# Fitting a minibinder to an ATP-cone domain

A tryptophan on one of the target's helices is the landmark of this site, with a leucine and a tyrosine beside it and a second helix close by. The target is an ATP-cone domain-containing protein from the Microgenomates group, and the sequence may be just one domain of it. None of these binders has been made or tested, so every structure and outcome is a prediction.

Target sequence: MNLQVIKRDGSIEEYSEFKIIRVMIAAGLKPDKAQSLTHLITKLLKSNSPLRVSSLEIRDKVIQELKKIDKDVVNLYSWYEKTKE

Starting binder: NEEEEEKIIKKIIDKIIKLAKKAGIKDKKEALKLLEKAKKKSEGNQEKILRKGIKLLYIILQKTKNKKVKENAKAIFKIVFDLFSGNY

Here is the predicted structure of the unmutated complex.
């Protein structure tokens, strides 16, 4: 897996599903669901851009998928993401 | 490292409980009781306690009108969320 993440400050780091899984769990999602949803998101991101993805694209895709599952989880995740602006 | 992390988590949980009490969040009395109960019973289950604490902090931030409580809750929320989660 060679997907790279371009962060908001322009820095680059290697894509890690573990970071996405942990932020979903922190927002209130059960671990099994966080793992399966993150696997789906990873596939969607790679099919669209196999080499690079911005952190904003990750944020938007996570929000899109969380909305389908739990309004409280997506609200908490979205609020946390706003603290980074 | 594990023992130091546990102490930090306990201090954070105590602050969350104090902020919730000051905020007077009635609809969240059950969440506060669950957090206090989990703190006593789940010495090795700190992730679960932190997750419930994060929810309580978010609720405090949405409902409190007290600027001091809001600023403290916001600062604690960001610290706990950053420590607990991965960040992009």
């Amino acid at each position: 897996m060679n997907l790279q993440v371009i962060k908001r400050d322009g820095s680059i780091e290697e894509y890690s599903e573990f970071k996405i899984i942990r932020v979903m769990i922190a927002a209130g999602l059960k671990p099994d669901k966080a793992q399966s949803l993150t696997h789906l998101i990873t596939k969607l991101l790679k099919s669209n851009s196999p080499l690079r993805v911005s952190s904003l694209e990750i944020r938007d895709k996570v929000i899109q998928e969380l909305k389908k599952i739990d309004k409280d989880v997506v609200n908490l995740y979205s609020w946390y993401e706003k603290t980074k602006e | 490292n594990e023992e130091e992390e546990e102490k930090i988590i306990k201090k954070i949980i105590d602050k969350i409980i104090k902020l919730a009490k000051k905020a007077g969040i009635k609809d969240k009395k059950e969440a506060l009781k669950l957090l206090e109960k989990a703190k006593k019973k789940s010495e090795g289950n700190q992730e679960k306690i932190l997750r419930k604490g994060i929810k309580l902090l978010y609720i405090i931030l949405q409902k409190t009108k007290n600027k001091k409580v809001k600023e403290n809750a916001k600062a604690i929320f960001k610290i706990v969320f950053d420590l607990f989660s991965g960040n992009y």

The 88-residue binder meets the target with its third and fourth helices and a short tail. Each trial makes one or more swaps in the parent, the best design so far, and is compared with it.

## The tail and the hydrophobic centre

Problem 1. In the binder's tail, G86 grazes target K19, while N87 makes a backbone hydrogen bond to K19 and also hydrogen-bonds to target K84. What happens with G86D and N87K?

Solution. The design ranks far worse, and no reliable pose emerges. Losing glycine's flexibility or placing a lysine near target lysines could each be responsible.

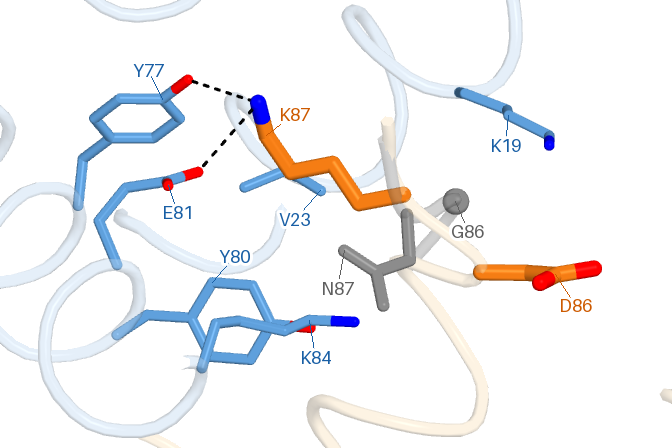
Binder swaps G86D and N87K near target K19, Y80 and K84, with old side chains in gray, new ones in orange and target residues in blue. Throughout, dashed lines are the polar contacts of just the one model drawn; the description keeps to bonds found in a majority of the models.

Problem 2. Binder I54, in helix 3, rests on target L76. F81, in helix 4, nestles among target V23, A26, A27, L76 and Y80. How do I54Y and F81Y fare together?

Solution. The modelled interaction gets far weaker, and the binder's placement becomes uncertain. Both swaps bring a hydroxyl to a largely nonpolar surface, which may be costly.

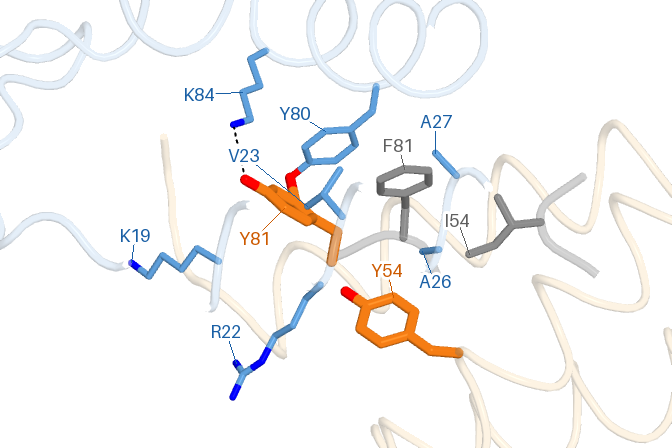
I54Y and F81Y with target V23, A26, A27 and Y80.

Problem 3. Binder F84, late in helix 4, lies against target I25 and A26, and its backbone hydrogen-bonds to R22. What does F84V do?

Solution. It ranks worse, without a dependable pose. This parent may rely on the ring's packing, which valine is too short to supply.

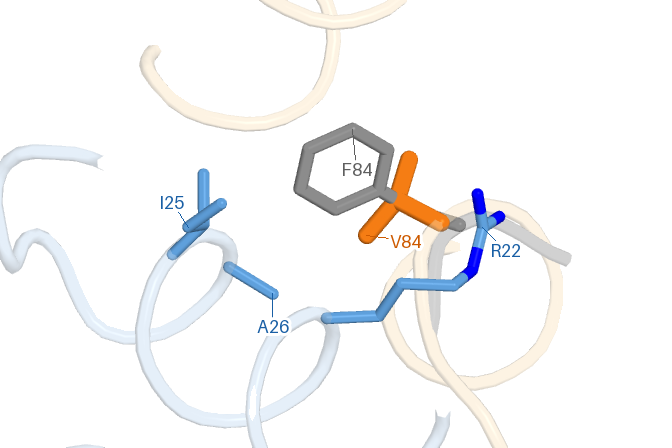
F84V beside target R22, I25 and A26.

Problem 4. In helix 3, binder I54 presses on target L76 and K55 only brushes it. What follows from I54F and K55R?

Solution. The pair ranks far worse, leaving the contacts unresolved. Arginine keeps the charge, so crowding by the new ring is a plausible cause, though neither swap is tried alone.

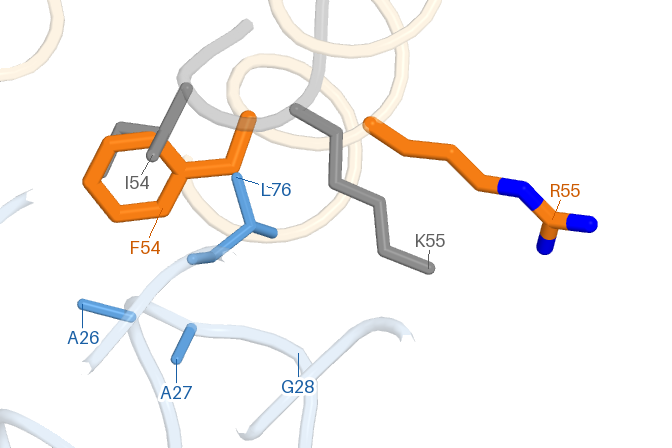
I54F and K55R near target A26, A27, G28 and L76.

## The rim and its neighbours

Problem 5. Binder E47, in helix 3, is only just in touch with target R22 and I25. How does E47F compare?

Solution. The modelled interaction weakens and the pose is in doubt. A rigid ring may fit this edge poorly, and it gives up a negative charge near R22.

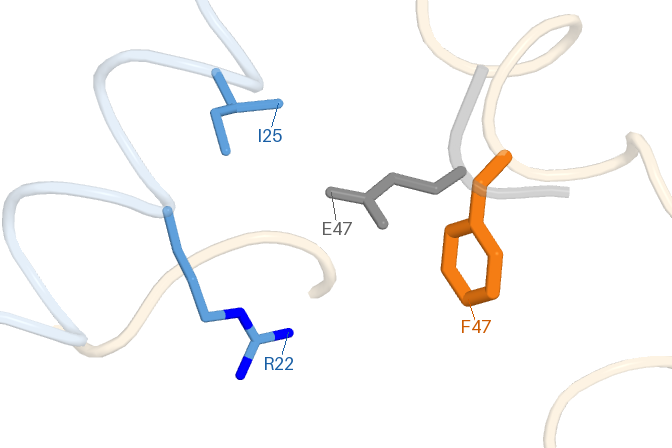
E47F beside target R22 and I25.

Problem 6. E47I changes that same peripheral glutamate, while F81Y changes the binder ring set between target V23 and L76. What is the result?

Solution. This design ranks worse, with no trustworthy placement. A branched side chain at the rim or a hydroxyl in the centre might explain it.

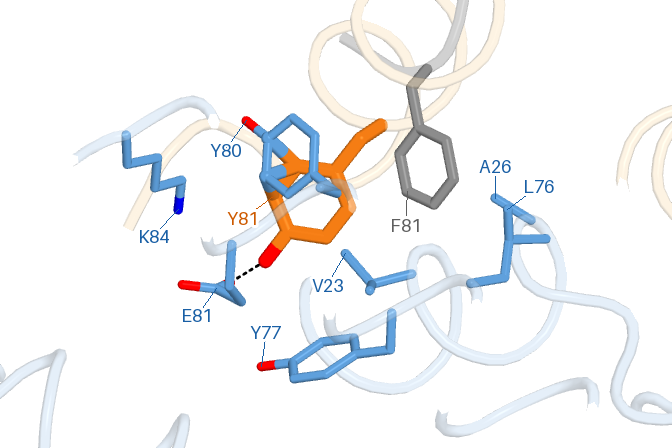
F81Y among target V23, A26, L76 and Y80.

Problem 7. Binder Q62, in helix 3, skims target W79, and L83, in helix 4, skims R22. What comes of Q62S and L83I?

Solution. The ranking is worse and the pose uncertain. Such faint original contacts do not explain the result, although both new residues tend to favor helices less than the old ones.

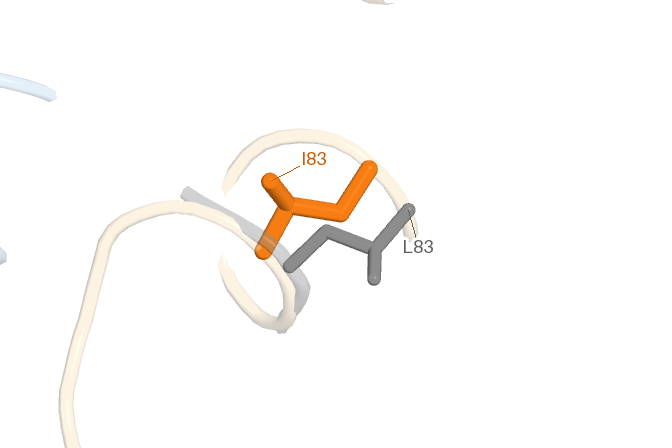
L83I, with no target residue close enough to be drawn.

Problem 8. Binder D82, in helix 4, both leans on and hydrogen-bonds to target Y80. N87 bonds to target K84 and, through its backbone, K19. What do D82F and N87T bring?

Solution. The modelled interaction becomes much weaker, with no clear docking. Phenylalanine cannot replace aspartate's hydrogen bond and threonine has less reach than asparagine, so either could contribute.

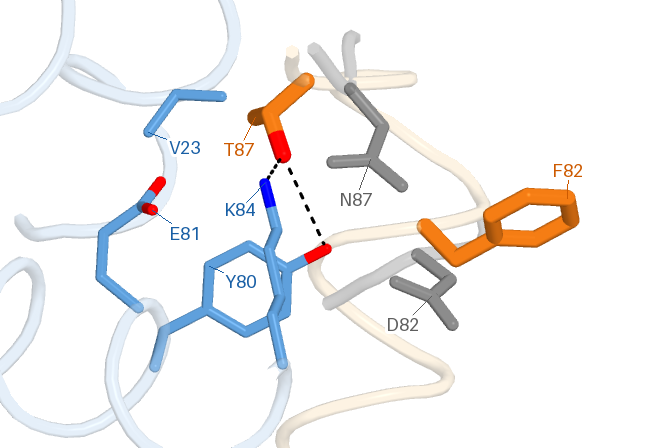
D82F and N87T near target Y80, E81 and K84.

Problem 9. Binder R51, in helix 3, lies over target A26 and G28, while Q62 hardly reaches W79. How do R51F and Q62S perform?

Solution. They rank worse, and the model settles on no pose. A stiff ring may suit this surface less than a flexible arginine, but Q62S also appeared in trial 7 and could be the cause.

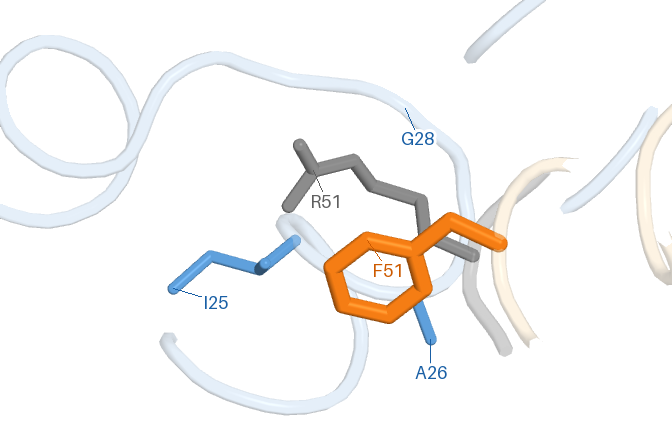
R51F beside target I25, A26 and G28.

## From the centre to the tail

Problem 10. Binder I54 and F81 both touch target L76, and F81 also reaches V23, A26, A27 and Y80. What happens with I54W and F81W?

Solution. The design ranks far worse and cannot be placed with confidence. Two tryptophans probably overfill the space between the helices.

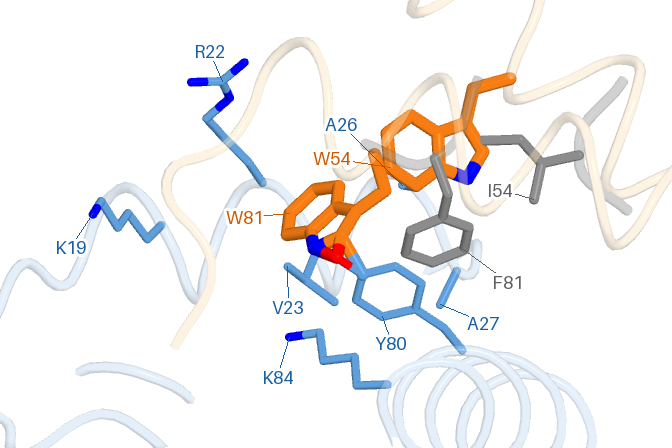
I54W and F81W with target V23, A26, A27 and Y80.

Problem 11. Binder E47 grazes target R22 and I25. The terminal Y88 touches target V5, E13, K19, I20 and I58, with hydrogen bonds involving S16 and K84. What do E47M and Y88D do?

Solution. The ranking stays about the same, so the parent is kept. Neither new residue holds a steady target contact, while binder N87 gains a hydrogen bond to target Y80. Y88 seems less important than its contacts suggest, unless other changes offset its loss.

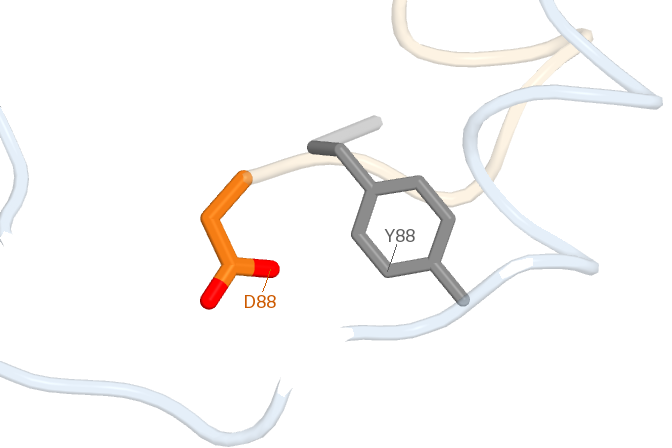
Y88D, with the old binder laid onto the new pose and no target residue close enough to be drawn.

Problem 12. In helix 4, binder F81 sits in the hydrophobic centre and S85 shares its contact with target V23. How does F81Y fare with S85N?

Solution. A much weaker interaction is modelled, with no reliable pose. Both swaps add polar bulk near V23. Every design carrying F81Y has ranked lower, which casts suspicion on it without isolating it.

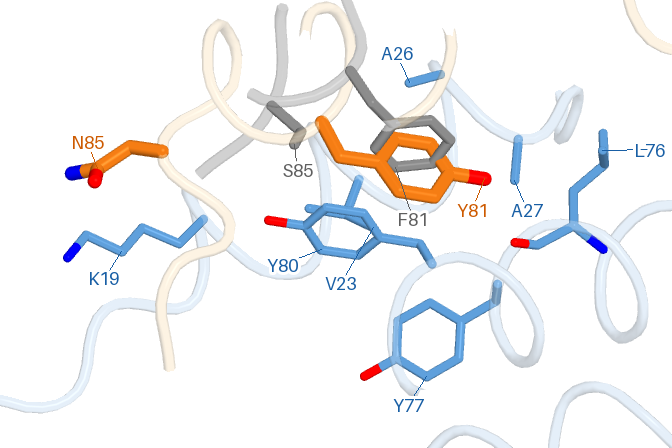
F81Y and S85N near target V23, A27, L76 and Y80.

Problem 13. Binder D82 sits against target Y80 and hydrogen-bonds to it. What is the effect of D82K alone?

Solution. It ranks far worse, and the contacts can no longer be read. The position appears to need a short hydrogen-bond acceptor, and a long, positive lysine is a poor substitute. That also fits the result with D82F.

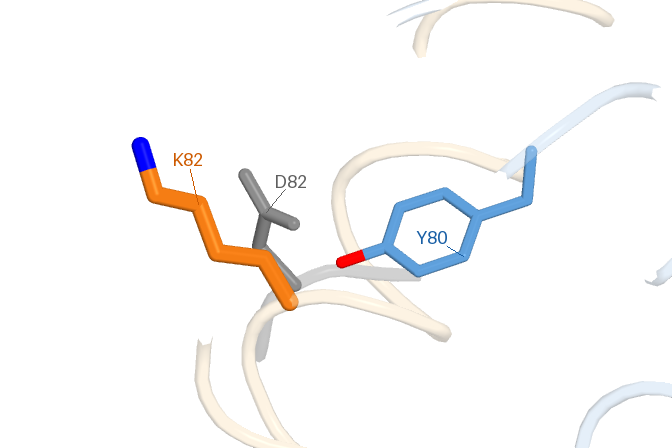
D82K beside target Y80.

Problem 14. Binder G86, just past helix 4, makes only glancing contact with target K19. What about G86N?

Solution. The modelled interaction gets weaker and the pose is unsettled. Glycine may allow a tight turn or close approach that a side chain hinders, as could also be true for G86D.

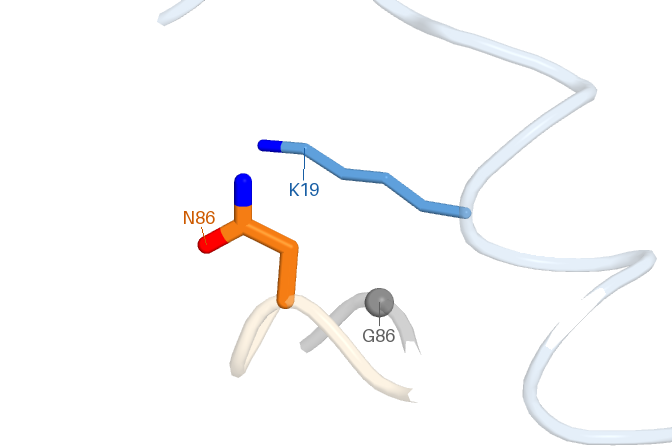
G86N beside target K19.

## The helix faces and target R22, W79 and Y80

Problem 15. Binder F77, in helix 4, rests against target L76, W79 and Y80. How does F77L compare?

Solution. It ranks better and becomes the parent. L77 keeps only the W79 contact. A smaller hydrophobic side chain may let the helices settle together more comfortably, despite touching less of the target.

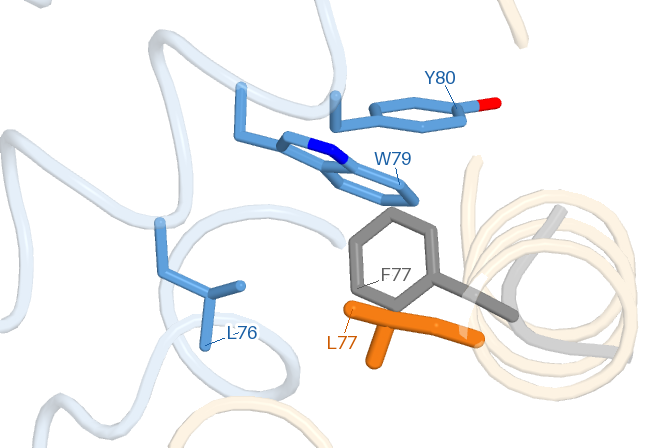
F77L beside target L76, W79 and Y80.

Problem 16. In this parent, binder R51 touches target I25 and G28, and S85 touches V23. What follows from R51I and S85A?

Solution. The modelled interaction gets stronger, and both swaps are carried forward. I51 rests on I25, A85 meets R22 and V23, and binder F84 now leans on R22 too. Isoleucine suits a nonpolar neighbour and alanine favors a helix, but their contributions cannot be separated.

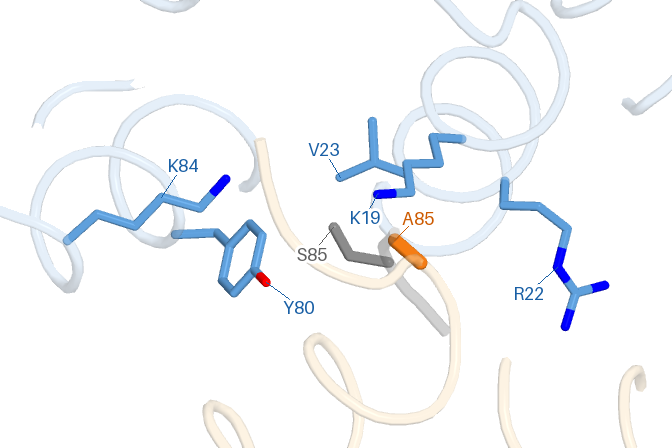
S85A near target R22, V23 and Y80.

Problem 17. Binder F84 now lies against target R22, I25 and A26, with its backbone bonded to R22. What does F84L do?

Solution. The ranking is essentially unchanged, and the parent stays. L84 keeps the backbone bond and the A26 contact. Binder I54 gains contact with target L76, while A85 loses R22. The gains and losses may cancel, suggesting that this parent can do without the ring.

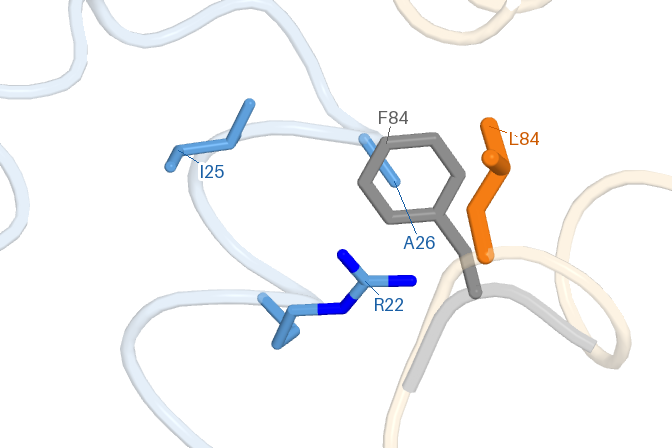
F84L beside target R22, I25 and A26.

Problem 18. Binder F84 still covers target R22, I25 and A26. How does F84V fare in a parent carrying F77L, R51I and S85A?

Solution. Here it ranks better and joins the parent. V84 keeps the backbone bond to R22 and rests on A26. Binder I54, Y58 and D82 gain packing against target L76, N75 and Y80 respectively. In the tail, N87 loses its bond to K19, and Y88 leaves V5 and E13.

The same swap ranked worse in trial 3, so its value depends on its surroundings. Perhaps I51 now covers I25, freeing a smaller residue to let the helices seat more closely.

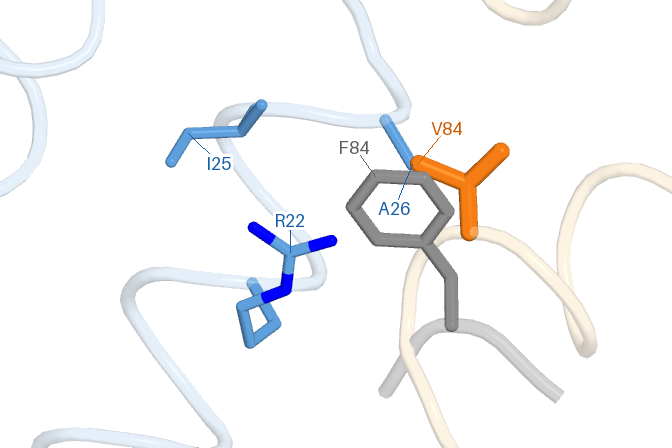
F84V beside target R22, I25 and A26.

Problem 19. Binder N87, in the tail, now hydrogen-bonds to target Y80. What is the effect of N87A?

Solution. The modelled interaction weakens, so N87 stays. A87 only brushes target Y80 and K84. Binder Y88 regains contacts with V5, E13 and S16, but I54 loses L76 and A85 loses R22. The asparagine's bond probably helps hold the helices in position.

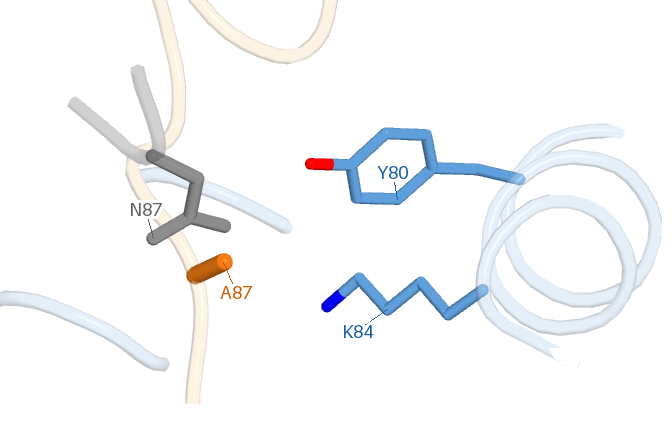
N87A near target Y80 and K84, with the old binder laid onto the new pose.

## What this target wants

The best design comes from trial 18 and carries R51I, F77L, F84V and S85A. It ranks far better than the start, and its interface is predicted with confidence.

Final binder: NEEEEEKIIKKIIDKIIKLAKKAGIKDKKEALKLLEKAKKKSEGNQEKILIKGIKLLYIILQKTKNKKVKENAKAILKIVFDLVAGNY

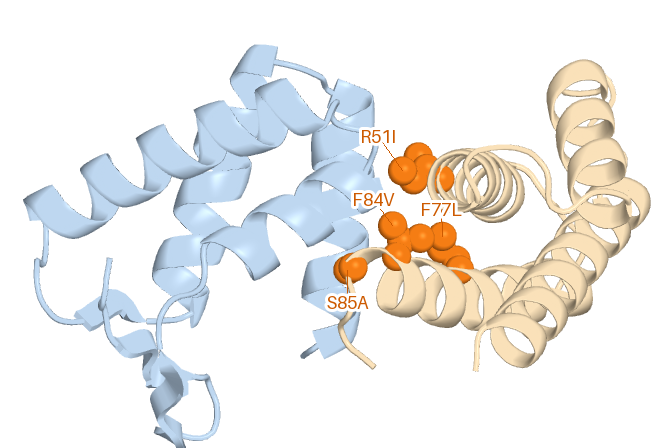
The whole final complex, with the target pale blue, the binder pale orange and side chains that differ from the start as orange spheres.

The predictions favor a hydrophobic centre of moderate bulk. Binder F81 sits among target V23, A26, A27, L76 and Y80, with I54 alongside. Binder Y58, L61 and L77 surround target W79, and K78 lies against Y80 and T83. Compact nonpolar residues suit the other target helix: binder I51 on I25, A85 on R22 and V23, and V84 on A26, with valine favored only after the other swaps are in place.

Polar contacts frame this centre. The predictions favor short hydrogen-bonding side chains at binder D82 and N87, both facing target Y80, and glycine at 86. In the final model, target R22 forms a salt bridge with binder E47 and a hydrogen bond with the backbone of V84.

They disfavor lysine at binder position 82, phenylalanine at 47 and bulkier rings at 54 and 81, although those last two positions were changed only alongside other swaps. Extra contacts from the terminal Y88 appear to matter less than well-seated helices.